Mutating a nanobody against a LysR substrate-binding domain

The site on this target, a LysR substrate-binding domain-containing protein, mixes aliphatic side chains with acidic ones across helices and loops. A binder has to cover the nonpolar surface while leaving nearby carboxylates either solvated or paired. All structures and binding effects here are computed estimates, and none has been checked by experiment.

Target sequence: MTDPQVSPAFRLAYVPGATPAKWVRIWNERFPVVPLTLHAVPAAEACDVLRAGRADAGLVRLPVDRTYFSAIPLYTETTVVVVPKDHVITAADEVTVADLADEVLFHPLDDVFAWDRPPGEPAFERPATTEDAVELVAAGVGLLVVPQSLARLHHRRDLTYRPVADAPQSAVALAWPEEATTDLVEDFIGIVRGRTVNSSRGRKTTEPEPPKAKAGARRKPAAGKAAARNPRGGSDASKGAKRRKPRRRG

Starting nanobody: QVQLVETGGGLVQAGGSLRLSCVASGGTSNIRSYGWFRQAPGKERDFVAGIGLKAGSIYYQDSVKGRFTISRDNAKNTVYLQMNSLKPEDTAVYYCKATYRVRSLPLGMGSVWGRGTLVTVSS

This is the structural model for those sequences.
Amino acid sequence: MTDPQVSPAFRLAYVPGATPAKWVRIWNERFPVVPLTLHAVPAAEACDVLRAGRADAGLVRLPVDRTYFSAIPLYTETTVVVVPKDHVITAADEVTVADLADEVLFHPLDDVFAWDRPPGEPAFERPATTEDAVELVAAGVGLLVVPQSLARLHHRRDLTYRPVADAPQSAVALAWPEEATTDLVEDFIGIVRGRTVNSSRGRKTTEPEPPKAKAGARRKPAAGKAAARNPRGGSDASKGAKRRKPRRRG
Amino acid sequence: QVQLVETGGGLVQAGGSLRLSCVASGGTSNIRSYGWFRQAPGKERDFVAGIGLKAGSIYYQDSVKGRFTISRDNAKNTVYLQMNSLKPEDTAVYYCKATYRVRSLPLGMGSVWGRGTLVTVSS
């Protein structure tokens, strides 16, 4: 058993392609005495890691078993096809699933998509991992459809990618065992939901003594407020900026 | 085993037209796409146009859009490149490329190139 004087840490698991950096930065700002440790885990193991208590929460890809896990969807990703730079698909800025019908597509055993009908022609055998599939794409023997973050994670100079406009999208969520919703988990939930520092959730406060007689002005204001409202950047505005709209040839 | 033979190259004046043909033989049921590429003297081989056989998707390099048309004749295992409004910059050896399912490889696709046909556009 841990010594009661050992400070707890918050252990956050994350799957390949998930990007916890924004929320970790906010955590370190708000809770500087509670370390947050990051635990990279394979996507296939993420829920087992959480179930075993080896992390307190995780950034995982949906779906998860909602009878056991609570989950907050955070974002979806553009789905892309990874191709050699000299592939004809690079002549378009985006493609559709139907455009891939003539291609051999690899479906690695760690594939994050649940296809109703897998696109393209399957290879005779499935690569063990997405990384193995990327090597096969680089060898010119087929293509790979993945979330954009995995295309960037496994980038190579001889490869590029294009959006697949009508493909299923992968969703990343914060997940944790429902029965293990600790105060630290609630604190992290508040961060991903954009709550300010003046929220009392997950904190036990001792009542301030009555400052009434003295400039007992405001007990609450000092906790205000102000700074906390800005944890969420207005970065959305920049995403709406122009984009050279590609033309699908046809 | 798949083999490609290009024909239809030649000398033409600027503003003129040519039609290139690429006839495929050997294992043609395994072909999945065709492409046209070109190589000007002293330059790297460059993509021109491509067509997927099942999807019917067609791709063009921007510099040829509206001037060149790729098409196919399924019965003859032939792909065409109709080149209109030719410019001296279009002067190159034109190559046909096919991609095909490799029956003897467990994981994929192969490709094959033709020998090329010379197109010269005089000013």

Residues are numbered sequentially along each chain, without an antibody numbering scheme. Every mutation is in the binder, and each mutant is built on and compared with the current lead, initially the starting nanobody.

P106Y replaces a CDR3 proline that has no persistent contact with the target. The mutant ranks better and becomes the current lead. The tyrosine lies against target F124, so the gain probably comes from engaging nonpolar surface that the proline left unused.

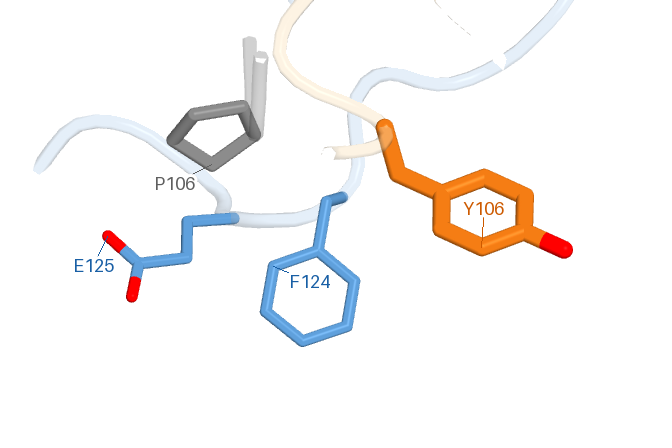
Binder mutation P106Y near target F124 and E125, with the old side chain in gray, the new one in orange and target residues in blue. Each close-up shows one of several predicted models, with close polar atoms joined by dashes; the text goes by what most predictions agree on, which may be fewer bonds.

G50L/Y59F/M109Q alters CDR2 and CDR3 together. G50 only grazes target V88, Y59 rests on target V88, I89 and A92, and M109 covers target V104 and V141 while sharing a backbone hydrogen bond with V141. This mutant ranks far worse, and no reliable complex is predicted. Crowding at position 50, loss of the tyrosine hydroxyl or a polar amide against the valines could each be responsible.

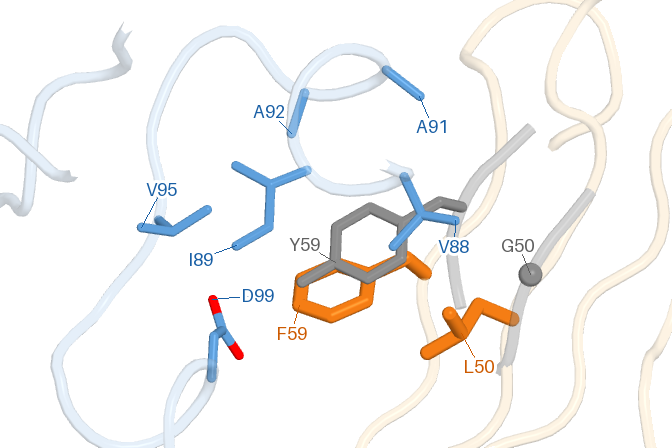
Binder mutations Y59F and G50L with target V88, I89, A92 and nearby residues.

L53H changes a CDR2 leucine whose backbone hydrogen-bonds to target D102. The result is expected to be a much weaker binder, and it has no dependable docking arrangement. The contacts do not explain this, since histidine could make the same backbone bond. The leucine side chain may help shape the loop.

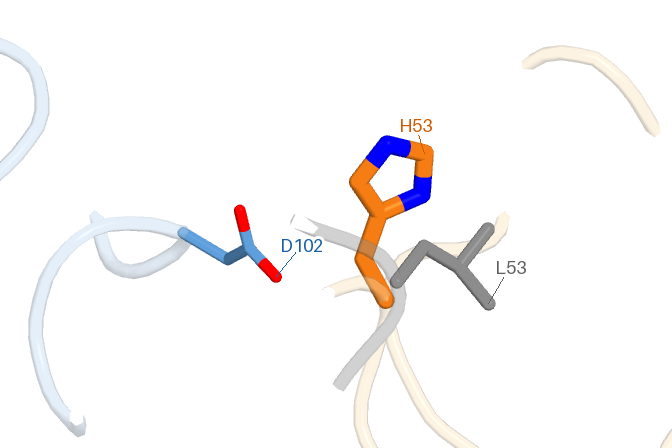
Binder mutation L53H beside target D102.

In CDR3, L107G removes a side chain that only brushes target V141. It ranks better and is carried forward alongside Y106. The glycine sits lightly against target V104 and F124, and binder K54 gains a salt bridge to target E121. Because glycine offers little surface of its own, the benefit plausibly comes from letting the loop settle more closely.

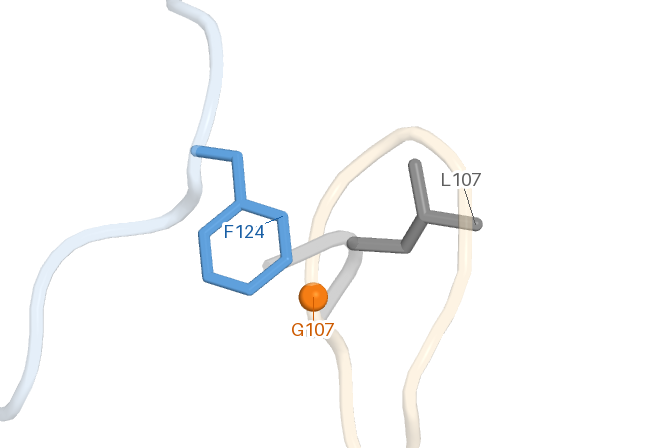
Binder mutation L107G beside target F124.

R103G removes a CDR3 arginine that makes no lasting target contact. The ranking is essentially unchanged, so the current lead stays. The glycine makes only a glancing contact with target F124, and the arginine's charge appears to contribute little here.

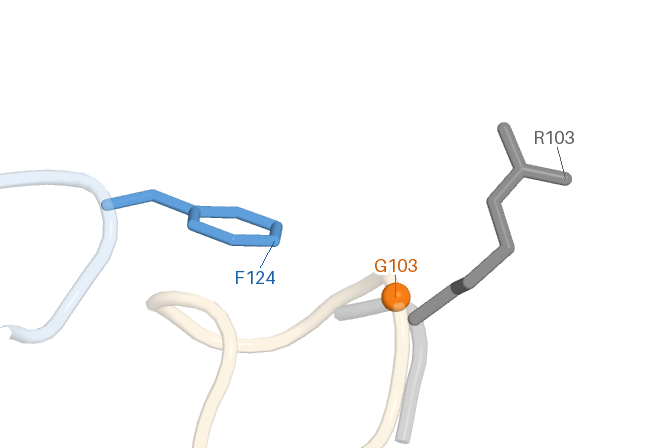
Binder mutation R103G near target F124.

R101L replaces a CDR3 arginine that lies against target V104, forms a salt bridge with target E121 and hydrogen-bonds to the backbone of target P122. The mutant ranks about level with the current lead and is not kept. Leucine simply packs against E121, and binder R32 stops packing on that residue. The lost polar bonds may be worth little more than the cost of desolvating them, especially with other basic residues near E121.

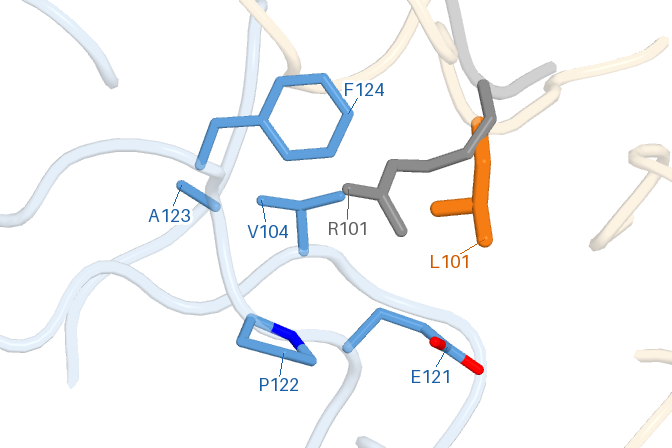
Binder mutation R101L with target V104, E121, P122 and nearby residues.

Y59G/Y106F/G108A involves both binder tyrosines at the interface. Y59 covers target V88, I89 and A92. In the current lead, Y106 packs against the target's F106, E125 and L136 and shares a backbone hydrogen bond with target F124, while CDR3 residue G108 skims target V104 and V141. Predicted binding is much weaker, with no credible bound arrangement. Removing the ring at position 59 is a likely cause, although the other mutations cannot be cleared.

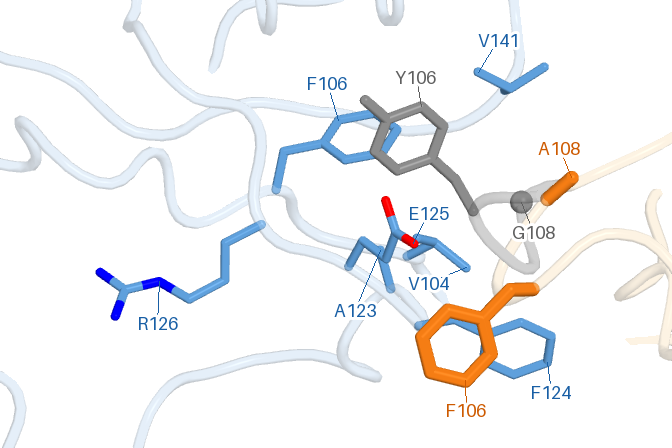
Binder mutations Y106F and G108A, overlaid on the earlier design's pose, with target V104, F106, F124 and V141 among the residues drawn.

G56V/G107L/G108V puts branched side chains in place of glycines. G56 in CDR2 lightly touches target D102, G107 grazes target V104 and F124, and G108 grazes target V104 and V141. The mutant ranks far worse and cannot be placed on the target with confidence. These positions may need glycine's small size or backbone freedom. Restoring L107 undoes an earlier gain, but the individual costs are not separated.

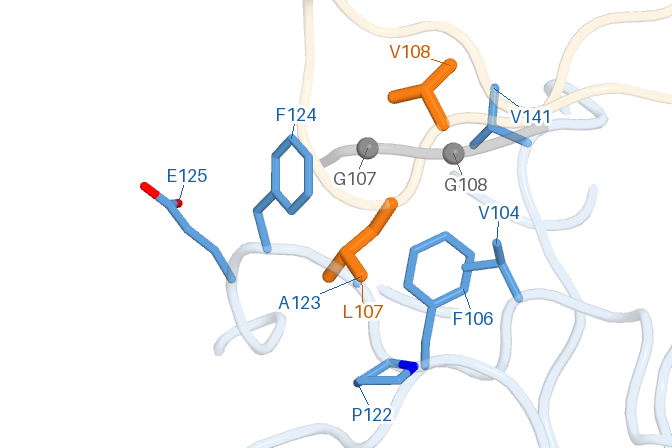
Binder mutations G107L and G108V, overlaid on the earlier design's pose, with target V104, F124, V141 and nearby residues.

K54R/A55S/S57R changes a short stretch of CDR2. K54 packs on target A101 and pairs with target E121, A55 rests on target D99, and both hydrogen-bond through their backbones to target D102. S57 hydrogen-bonds to D99. This combination is expected to be a stronger binder and becomes the current lead. R54 keeps the lysine's contacts and also packs on E121, S55 adds a side-chain hydrogen bond to D102, and R57 lies along D99 and forms a salt bridge with it. Better pairing with the acidic patch probably explains the gain, though no single mutation can be credited.

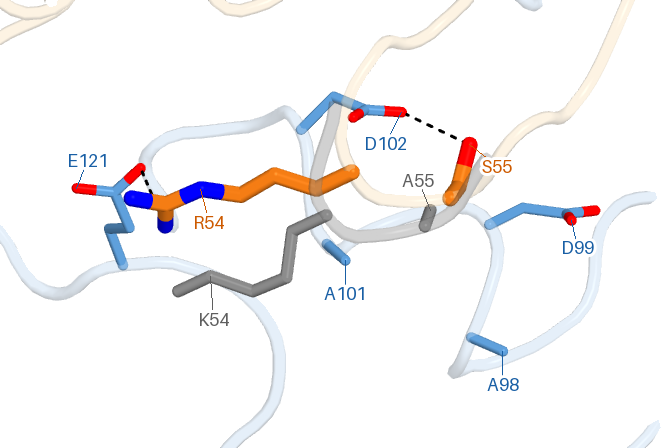
Binder mutations K54R and A55S with target D99, A101, D102 and E121.

R32K/S55E/G108L touches all three CDRs. R32 in CDR1 packs on target D102 and forms a salt bridge with target E121, S55 rests on target D99 and hydrogen-bonds to D102, and G108 sits lightly by target V104 and V141. The ranking falls sharply, and no trustworthy complex emerges. A glutamate near D99 and D102 would be repelled, but bulk at position 108 or the loss of arginine's geometry could also matter.

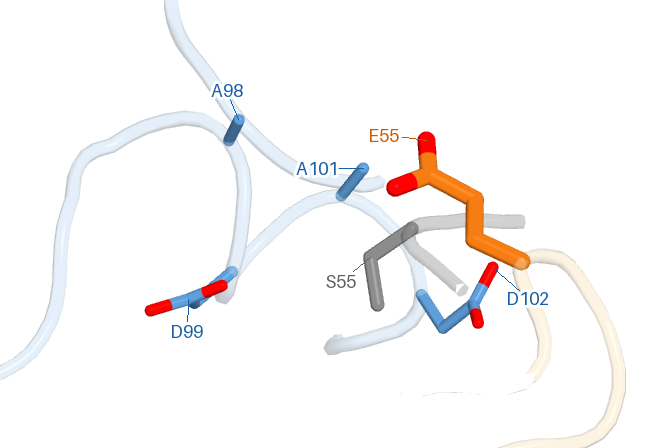
Binder mutation S55E with target D99, D102 and nearby residues.

Y59R on its own exchanges the ring that covers target V88, I89 and A92 for a charged side chain. A much weaker binder is predicted. The arginine leaves that patch, forming a salt bridge with target D99 and a hydrogen bond to its backbone. Binder R54 and S55 lose their packing on target A101 and D99, respectively, while binder R57, R101 and Y106 pick up target A98, F124 and P127. The new contacts apparently cannot make up for uncovering the nonpolar patch.

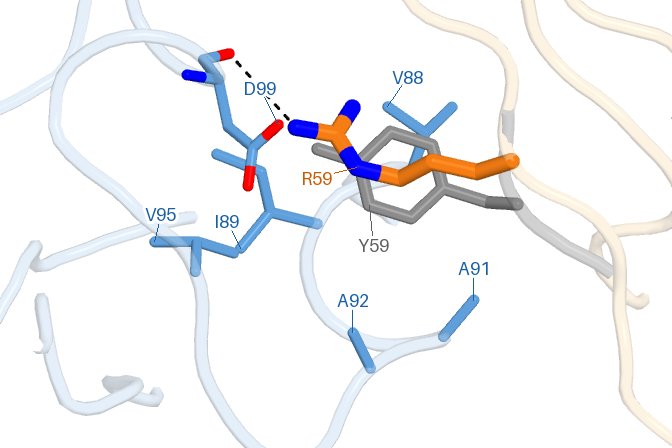
Binder mutation Y59R with target V88, I89, A92, D99 and nearby residues.

G110A adds a methyl group to a CDR3 position with no regular target contact. The mutant ranks about the same, and G110 is retained. Alanine does not engage the target either, which suggests that this position has room for a methyl but nothing to gain from it.

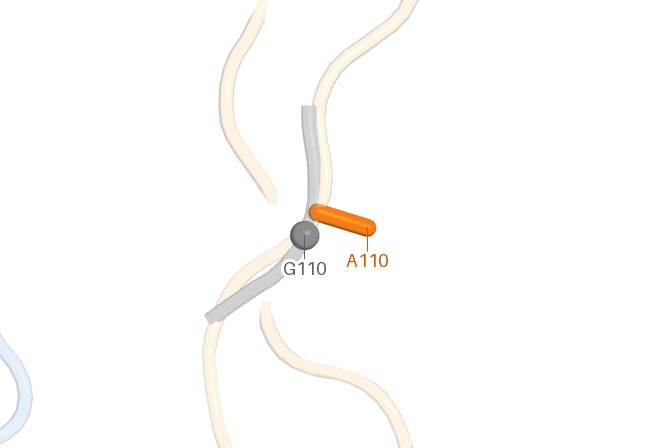
Binder mutation G110A, with no target residue close enough to be drawn.

R54I replaces the CDR2 arginine that packs on target A101 and E121, forms a salt bridge with E121 and makes a backbone hydrogen bond to target D102. Predicted binding hardly changes, and the current lead stands. Isoleucine gives up E121 but keeps the A101 packing and the backbone bond. Lysine and arginine also provide those contacts, which seem to matter more here than charge.

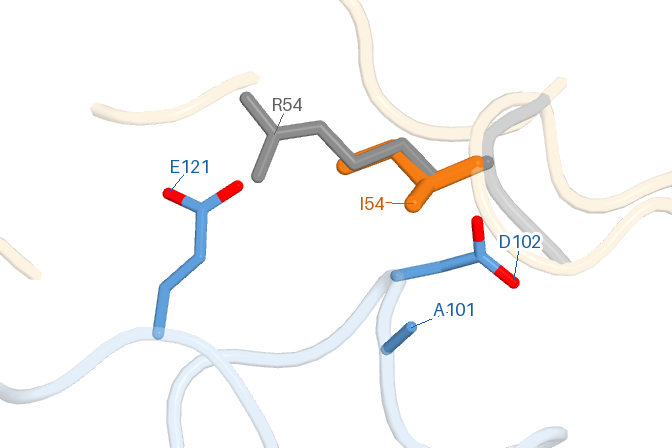
Binder mutation R54I with target A101, D102 and E121.

S55A/R101N/G107D spans CDR2 and CDR3. S55 contacts target D99 and D102, R101 engages target V104, E121 and the P122 backbone, and G107 skims target V104 and F124. This mutant ranks far worse. A55 loses the side-chain bond to D102, N101 makes only a hydrogen bond to E121, and D107 just reaches target V141. Binder R54 gains packing on D102, and binder R57 bonds to the backbone of target E94. Since earlier leads carry A55 and position 101 tolerates leucine, an aspartate near nonpolar surface is the main suspect, though it is not tested alone.

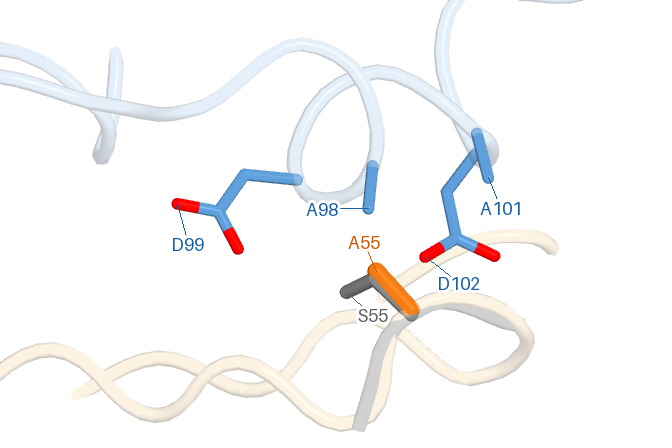
Binder mutation S55A with target D99, D102 and nearby residues.

L53F/S55N/G107L enlarges residues in the same two loops. L53 and S55 hydrogen-bond to target D102, S55 also rests on target D99, and G107 lightly touches target V104 and F124. The mutant is expected to be a far weaker binder. F53 and N55 keep their backbone bonds to D102, but N55 trades the serine's side-chain bond for one to the D99 backbone, and L107 packs on target V141. Binder F37 and K97 now reach target D86, and binder R54 packs on D102. These changes may reflect a less favorable fit forced by the added bulk, without showing which mutation causes it.

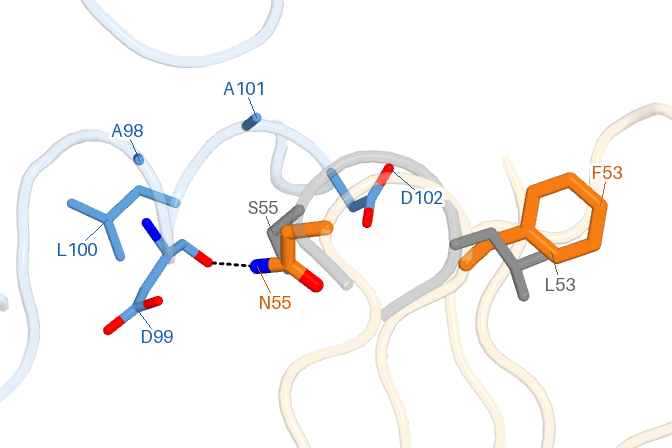
Binder mutations S55N and L53F with target D99, A101, D102 and nearby residues.

The best design overall is K54R/A55S/S57R/P106Y/L107G. It ranks far better than the starting nanobody, and its interface is predicted with confidence.

Final sequence: QVQLVETGGGLVQAGGSLRLSCVASGGTSNIRSYGWFRQAPGKERDFVAGIGLRSGRIYYQDSVKGRFTISRDNAKNTVYLQMNSLKPEDTAVYYCKATYRVRSLYGGMGSVWGRGTLVTVSS

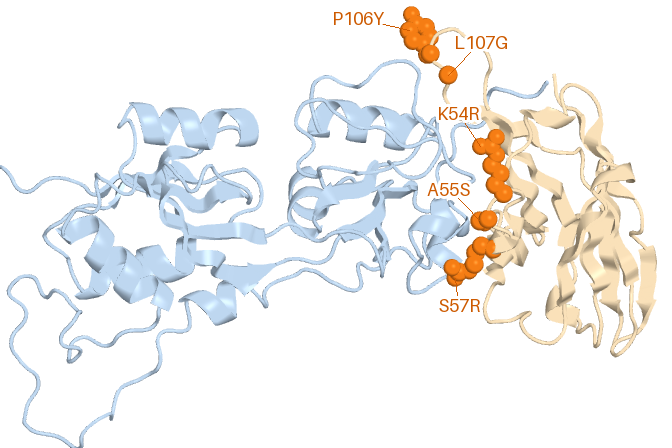
The final complex, with the target in pale blue, the binder in pale orange and side chains that differ from the start as orange spheres.

Against this target, the predictions favor nonpolar cover for the helical patch at V88, I89, A91 and A92, supplied by binder Y59 and framework F47. At the acidic patch, they favor binder L53 and backbone hydrogen bonds from positions 53 to 55 to target D102, with small, polar S55 and basic R57, supported as part of a set, facing target D102 and D99. Binder R32, R54 and R101 pair with target E121, although either R54 or R101 can individually become aliphatic at little predicted cost. In CDR3, the models favor tyrosine at 106 beside target F124 and glycine at 107, with M109 covering target V104 and bonding to the V141 backbone.

The clearest changes to avoid are arginine in place of binder Y59 and histidine in place of binder L53. Acidic residues at binder positions 55 and 107 and larger side chains at 50, 56 and 108 also look unfavorable in the predictions, but that evidence comes only from combined mutations.